The target was a bacterial ArsR family transcriptional regulator.

Target sequence: MARSKQSKCCPPHVCSTAKSGGGDIDFAAVAKALGHPLRLEIVAILKKSKTCICGDIVDQLPIAQATVSQHLKVLKKAGIIRGKISGPSTCYCLEPATIKQFKKQVQTLL

Starting binder sequence: SSAFDVLFADFAKLDPEQLRKYSPKLADYVESIQAIYRRNKARLERGGDPFTEEEKKELREVLDAFLDELEALMDADDARDG

The two are predicted to dock like this:
Amino acid sequence: MARSKQSKCCPPHVCSTAKSGGGDIDFAAVAKALGHPLRLEIVAILKKSKTCICGDIVDQLPIAQATVSQHLKVLKKAGIIRGKISGPSTCYCLEPATIKQFKKQVQTLL
Amino acid sequence: SSAFDVLFADFAKLDPEQLRKYSPKLADYVESIQAIYRRNKARLERGGDPFTEEEKKELREVLDAFLDELEALMDADDARDG
């Protein structure tokens, strides 16, 4: 039996709400999240796939699933991505508003 | 520590060659950030203000460009040719 590409990326409507609530971002958490090449790679993969469950991201990276989950947690805590339940799986969506707010704080703090 | 110190500690760790496959522009901006750091290394090691106001302006401009490209990667489908 041939190994298939695992789970399909989630439908776009699952992530149609791009706004998260809340005020200011956690500047240090965002800087930390952006300062790792694998986390930037995950962002690029999410952009191409619009959303992915954790398994789809692992297949595109040469690292173990537990390590990918740790990176997703860092990105989620920073607000760069958010998780949304879709049946038995979690879909991860990009949150571009966080980058916009980070840019604004860079201009203010520097 | 200042916002600048936070950014520099994490961004200095990036490998531009690993970023190049996603965006040559991101890789170039990271190289520029790291070049600014290398130019000022002795002053940074003394624990003083890492950059003059002119250098902060230069760094701010490069960081803006980096974040613009990252934002484009997150939002746009195929906007790399611009």

All structures and effects on binding were computed, not measured.

## Mutant 1

Editing the binder with Leu67Tyr + Asp68Gln reduced predicted binding. In the binder's fourth helix, Leu67 had rested against target Phe102 and Lys103, while Asp68 formed a salt bridge with that lysine. The mutant could not be placed reliably on the target. A bulkier ring at 67 or the missing charge at 68 may have been responsible.

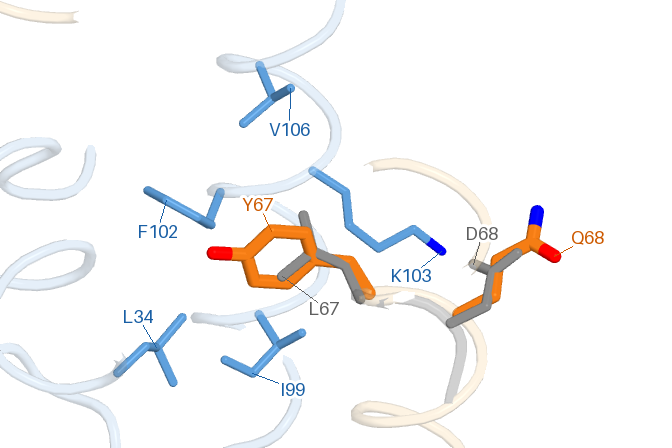
Leu67Tyr + Asp68Gln overlaid on the earlier pose near target Phe102 and Lys103, with old side chains gray, new ones orange and target residues blue. The close-ups each come from a single predicted structure, whose polar contacts are dashed; the text counts only contacts that most of the models share.

## Mutant 2

Leu14Met + Asp68Pro + Ala76Val was predicted to impair binding. Binder Leu14 had lain in a loop against target Gly35, His36 and Pro37, whereas Ala76 only grazed target Lys47. No dependable binding arrangement emerged. Proline at 68 was a plausible cause, since it removes the acid that paired with target Lys103 and tends to disrupt helices.

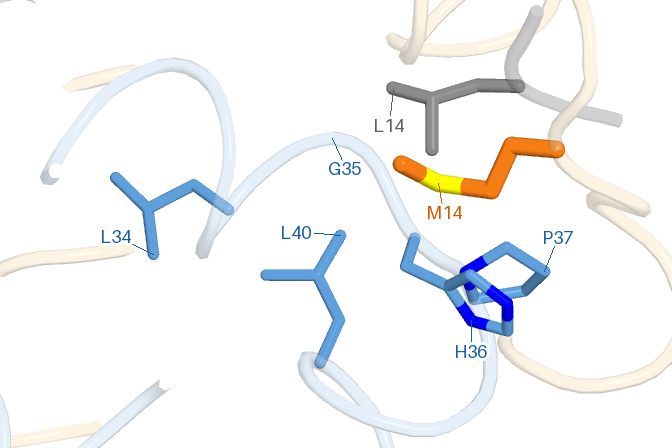
Leu14Met beside target Gly35, His36 and Pro37.

## Mutant 3

With Val6Ile + Glu71Leu + Ala79Pro, predicted binding was greatly improved, and this became the parent sequence. In the binder's first helix, Ile6 kept valine's contact with target Ala28 and also reached Phe27. In its fourth, Leu71 gave up glutamate's salt bridge to target Lys103, stayed against Lys100 and added Pro96 and Ile99. Binder Asp64 now paired with target Lys103, while loop position 79 made no lasting contact before or after. Broader hydrophobic coverage probably helped, although no edit was tested alone.

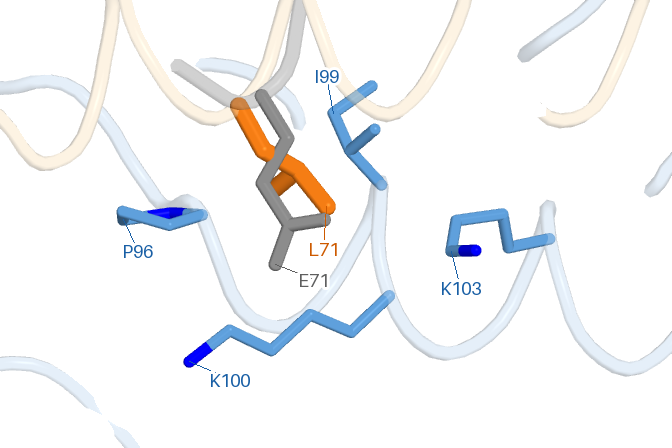
Glu71Leu among target Pro96, Ile99, Lys100 and Lys103.

## Mutant 4

Predicted binding was reduced by Leu19Phe + Lys56Leu. Phe19, in the binder's second helix, met target Pro37 and Leu40 just as leucine had, and binder position 56 still only brushed target Leu110. Elsewhere, binder Ile6 and Leu7 both lost target Phe27, and Leu7 exchanged target Leu110 for Ala31. The larger ring may have shifted the binder without finding new partners.

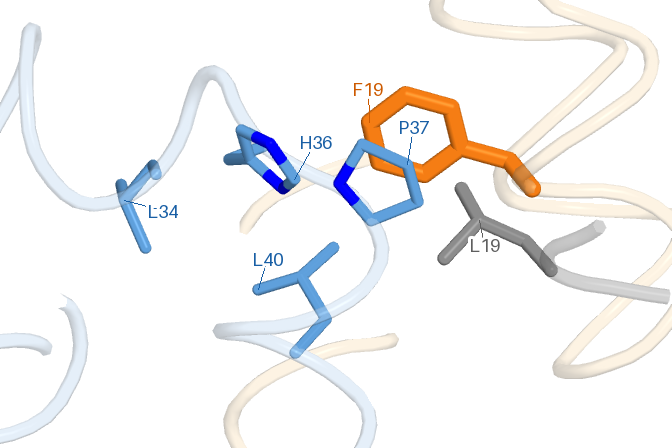
Leu19Phe near target Pro37 and Leu40.

## Mutant 5

The pair Ile6Leu + Leu59Tyr reduced predicted binding. Binder Ile6 had covered target Phe27 and Ala28, but leucine scarcely reached Ala28. In the fourth helix, Tyr59 lost leucine's contact with target Leu110. Binder Leu7 and Leu14 found new partners, apparently without making up the loss. Isoleucine and leucine are equal in size, but their different branching can change which surface they reach.

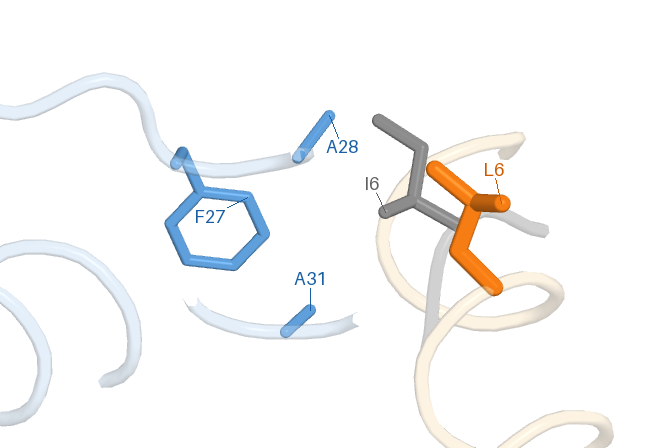
Ile6Leu alongside target Phe27, Ala28 and Ala31.

## Mutant 6

Leu14Ile + Arg60Ile + Leu63Glu was predicted to impair binding severely. Binder Leu14 had contacted the target's Gly35 to Pro37 stretch, Arg60 had hydrogen-bonded to the backbone of target Leu110, and Leu63 had leaned on target Val106. The new contacts were uncertain. Isoleucine cannot supply arginine's side-chain hydrogen bond, however, and placing a charged glutamate against valine was probably costly.

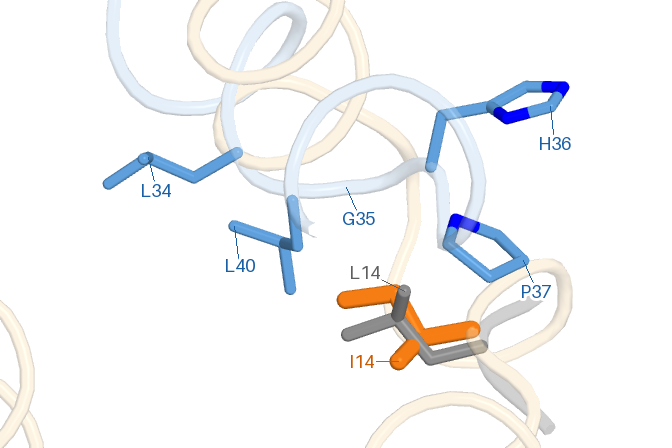
Leu14Ile superimposed on the earlier pose, near target Gly35, His36 and Pro37.

## Mutant 7

After Phe4Trp + Gln18Glu, predicted binding was essentially unchanged, and the parent sequence was kept. Trp4, in the binder's first helix, sat against target Leu110 as phenylalanine had, while Glu18 in the second helix drew back from target Pro37. Position 4 seemed to accommodate a larger aromatic ring, with no evident benefit.

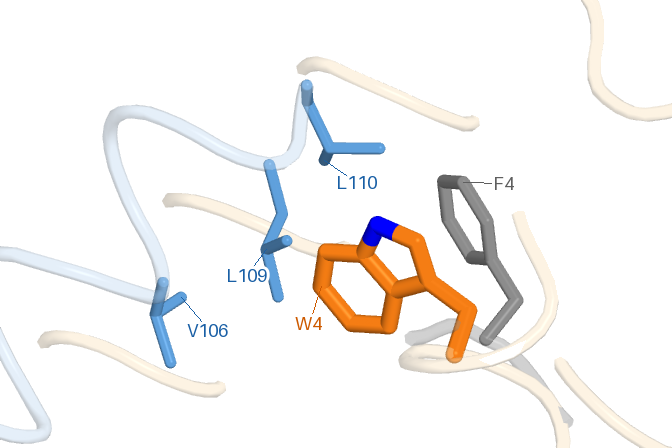
Phe4Trp next to target Val106, Leu109 and Leu110.

## Mutant 8

Phe11Pro + Leu73Ile + Pro79Gln greatly reduced predicted binding. Binder Phe11 had only skimmed target Ala31 and Leu34, Leu73 had skimmed target Lys47 and Leu94, and Pro79 had no steady partner. Such light contacts did not explain the result, and the mutant had no reliable placement. Proline, which lacks a backbone amide hydrogen, may have distorted the first helix.

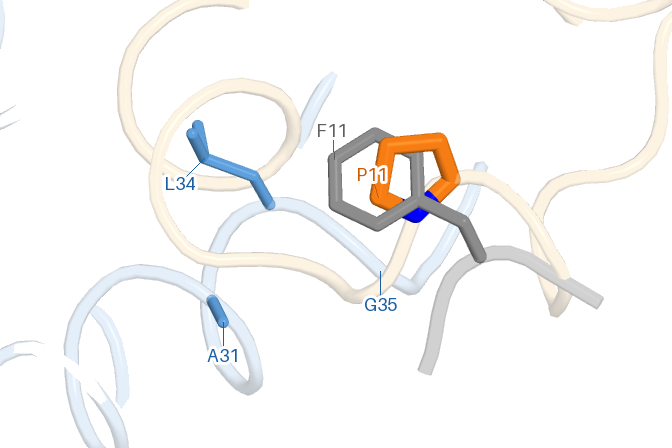
Phe11Pro laid over the earlier pose, beside target Ala31, Leu34 and Gly35.

## Mutant 9

For Asp64Trp + Leu67Gln + Met74Tyr, predicted binding was sharply reduced. Along the binder's fourth helix, Asp64 had paired with target Lys103, Leu67 had met target Ile99, Phe102 and Lys103, and Met74 had nestled among target Val43, Leu94, Glu95, Pro96 and Ile99. The complex could not be modelled with confidence. Polar glutamine probably suited this largely hydrophobic surface poorly, and rigid tyrosine may not have fitted where methionine could bend.

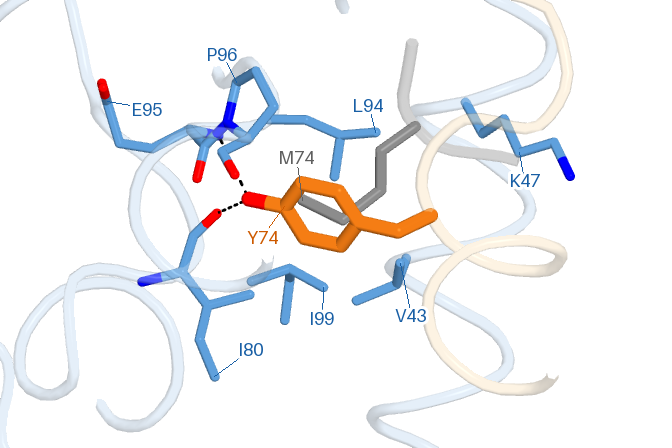
Met74Tyr with target Val43, Leu94, Pro96 and Ile99.

## Mutant 10

The combination Phe11Tyr + Asp64Ile + Leu67Phe was predicted to impair binding. Binder Tyr11 engaged more closely than phenylalanine, touching target Leu34 and Gly35 and hydrogen-bonding to the Ala31 backbone. Ile64 replaced a salt bridge with packing against target Lys103 and Gln107. Phe67 kept target Phe102 but traded Ile99 and Lys103 for Leu34. Meanwhile, binder Ile6 and Leu7 left target Phe27, so the losses may have outweighed the new hydrogen bond.

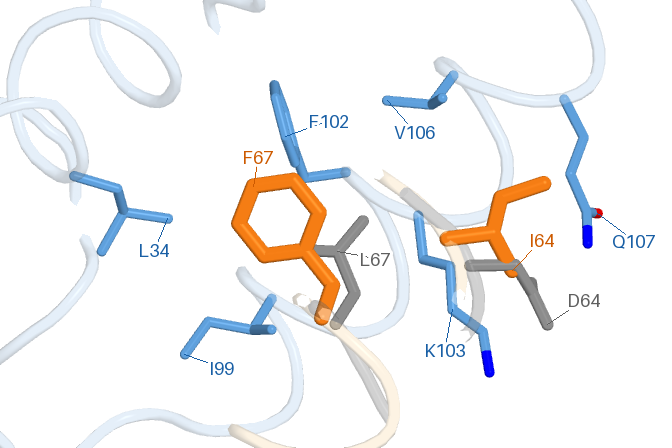
Leu67Phe + Asp64Ile near target Leu34, Phe102, Lys103 and Gln107.

## Mutant 11

A large reduction in predicted binding followed Leu7Val + Leu67Tyr + Met74Phe. Binder Leu7 had spanned target Phe27 and Leu110, while Leu67 and Met74 covered the surface around target Ile99. No trustworthy pose was obtained. Valine may have been too short, or the aromatic rings too bulky for spaces that had held aliphatic chains.

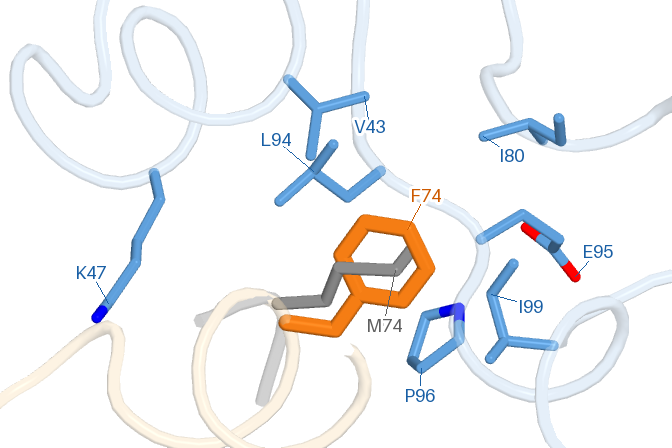
Met74Phe amid target Val43, Leu94, Pro96 and Ile99.

## Mutant 12

Asp10Gly + Leu14Glu + Asp64Val was predicted to improve binding and became the parent sequence. Binder Asp10 had contacted target Ala31 and Lys32; glycine instead made a backbone-to-backbone hydrogen bond with target Gly35. Glu14 retained target His36 and Pro37 but released Gly35, and Val64 exchanged the salt bridge to target Lys103 for contact with Gln107.

The binder's second helix also adjusted, with Leu19 gaining a backbone hydrogen bond to target Glu41 and Tyr22 reaching target Ile45. Removing the side chain at 10 perhaps allowed a closer approach, but the edits' contributions could not be separated.

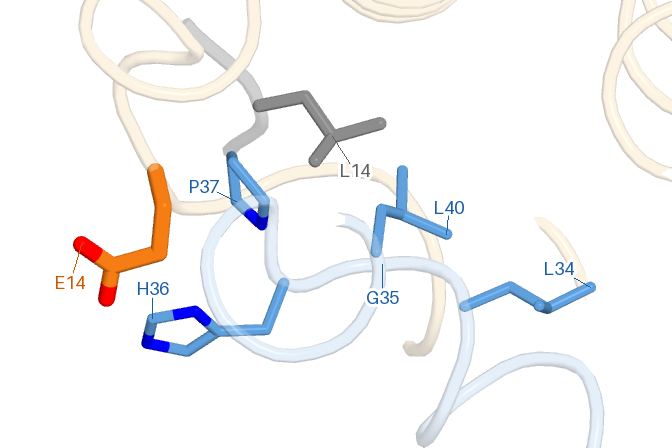
Leu14Glu by target Gly35, His36 and Pro37.

## Mutant 13

Predicted binding was improved by Leu7Met + Phe11Leu, and both first-helix edits entered the parent sequence. Binder position 7 moved from target Phe27 and Leu110 to Ala31 and Leu34. Where Phe11 had met target Leu34 and Gly35, Leu11 lay along Gly35, His36 and Pro37, its backbone hydrogen-bonded to that of Gly35. Binder Ala3 and Phe4 took over target Phe27. Together, flexible methionine and the smaller leucine seemed to let the helix settle more snugly.

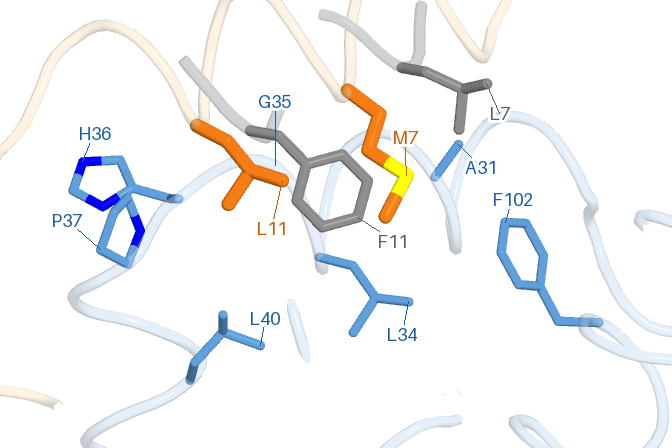
Phe11Leu + Leu7Met near target Ala31, Leu34, Gly35 and Pro37, with the old binder overlaid on the new pose.

## Mutant 14

Leu67His + Leu73Arg + Ala76Asn was predicted to impair binding greatly. Binder His67 kept target Phe102 and Lys103 but lost Val106. Leu73 had rested on target Val43, Ala44 and Lys47, whereas arginine found no stable partner, and Asn76 lost alanine's backbone hydrogen bond to Lys47. Less hydrophobic packing and a positive charge near the target lysine were both plausible causes.

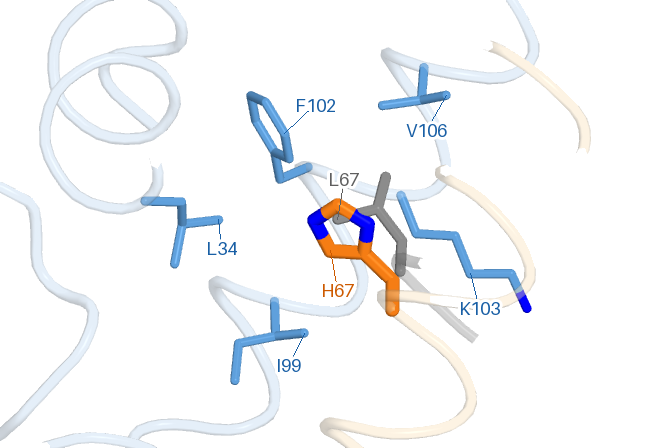
Leu67His facing target Phe102, Lys103 and Val106.

## Mutant 15

With Glu14Met + Lys21Arg, predicted binding was reduced. Binder Met14 added target Leu40 to the existing Pro37 contact, and Arg21 merely brushed target Lys48 and Gln60, where lysine had made no steady contact. Binder Leu11, however, lost target His36, Pro37 and its hydrogen bond to Gly35. The extra packing at 14 appeared to come at a neighbour's expense.

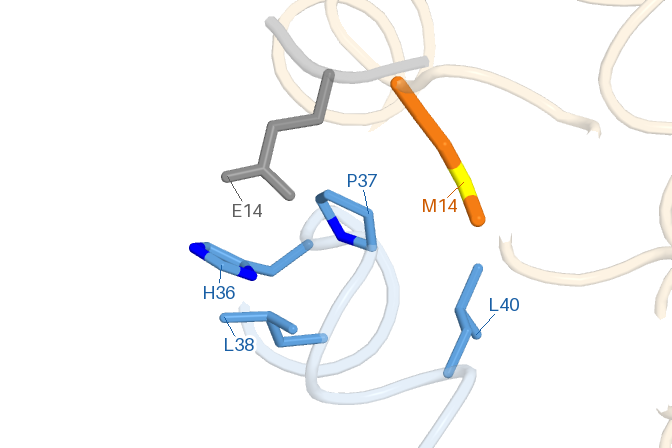
Glu14Met close to target His36, Pro37 and Leu40.

## Mutant 16

The edits Leu11Trp + Gln18Tyr + Asp68Gln strongly reduced predicted binding. Binder Trp11 kept leucine's contacts and added target Leu34 and Leu40, while position 18 stayed at the fringe of target Glu41. Gln68 still touched target Lys103 but could not form aspartate's salt bridge. That loss, or crowding by tryptophan, may have mattered; the added contacts gave no hint of so large a drop.

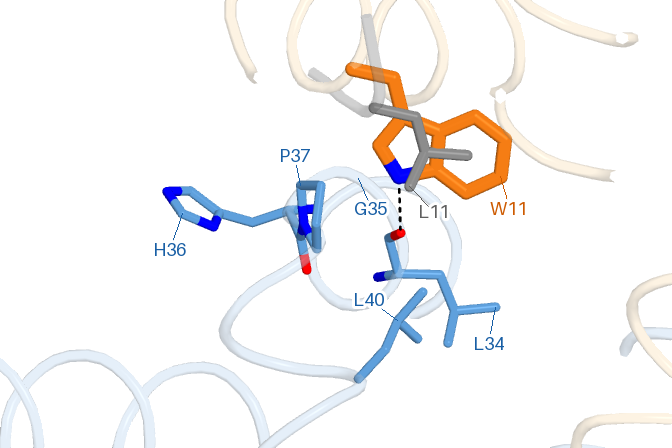
Leu11Trp along target Leu34, Gly35, His36, Pro37 and Leu40.

## Mutant 17

Leu63Ile + Met74Glu + Ala76Asn was predicted to impair binding. Binder Ile63 preserved leucine's contact with target Val106. Glu74 left methionine's place among target Val43, Leu94, Pro96 and Ile99 and only grazed Lys47 and Lys48. Binder positions 74 and 76 both lost their backbone hydrogen bonds to target Lys47. The nearby lysines apparently could not compensate for a vacated hydrophobic patch.

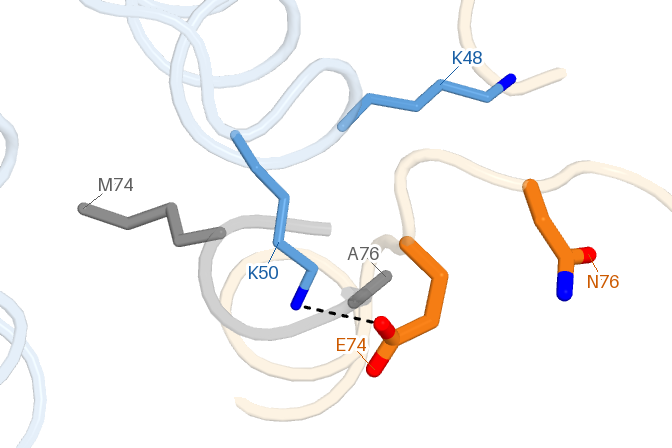
Met74Glu + Ala76Asn near target Lys48 and Lys50, with the old binder superimposed on the new pose.

## Mutant 18

Predicted binding was greatly reduced by Val30Leu + Leu67Ile + Ala76Ser. In the binder's third helix, position 30 shifted its faint contact from target Leu40 to Pro37. Ile67 kept target Phe102 and Lys103 but missed Val106, Ser76 lost the backbone hydrogen bond to target Lys47, and binder Leu19 lost its bond to target Glu41. Isoleucine's branching near the backbone may have fitted poorly, though its effect was not isolated.

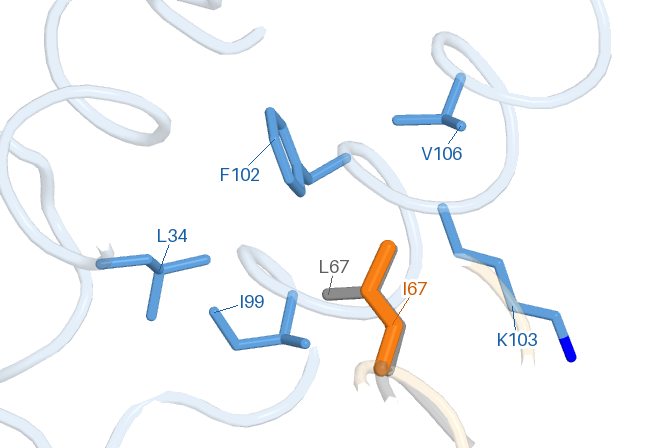
Leu67Ile opposite target Phe102, Lys103 and Val106.

## What the predictions favored

The best design was mutant 13, with predicted binding greatly improved over the start. It carried Val6Ile + Leu7Met + Asp10Gly + Phe11Leu + Leu14Glu + Asp64Val + Glu71Leu + Ala79Pro.

Final binder sequence: SSAFDIMFAGLAKEDPEQLRKYSPKLADYVESIQAIYRRNKARLERGGDPFTEEEKKELREVLVAFLDELLALMDADDPRDG

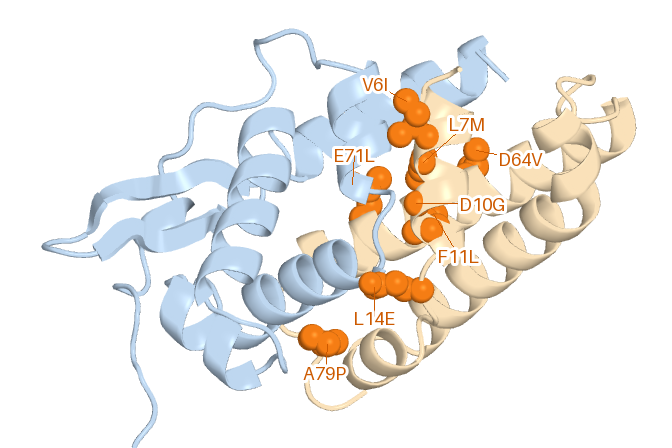
The whole final complex, with the target pale blue, the binder pale orange and side chains that differ from the start as orange spheres.

The predictions favored an aliphatic face on the binder's fourth helix: Leu63 and Leu67 against the target's Phe102 to Val106 region, Leu70 and Leu71 around target Ile99, and Leu73 and Met74 around target Val43. Acids complemented this face, with binder Asp68 and Asp75 pairing with target Lys103 and Lys100, respectively.

On the first helix, they favored an aromatic residue at 4 by target Leu110, isoleucine at 6, and methionine at 7 against target Ala31 and Leu34. Binder Gly10, Leu11 and Glu14 together accommodated a backbone hydrogen bond to target Gly35, while Leu19 and Tyr22 in the second helix covered the target's Leu40 to Ile45 region.

The predictions argued against proline within these helices, charge at hydrophobic binder positions 63, 73 and 74, aromatic rings at 74, and replacing Leu67 or Asp68. Each warning came from combined edits, but overall, predicted binding favored moderately sized hydrophobic side chains that left neighbouring hydrogen bonds and the Asp68 salt bridge intact.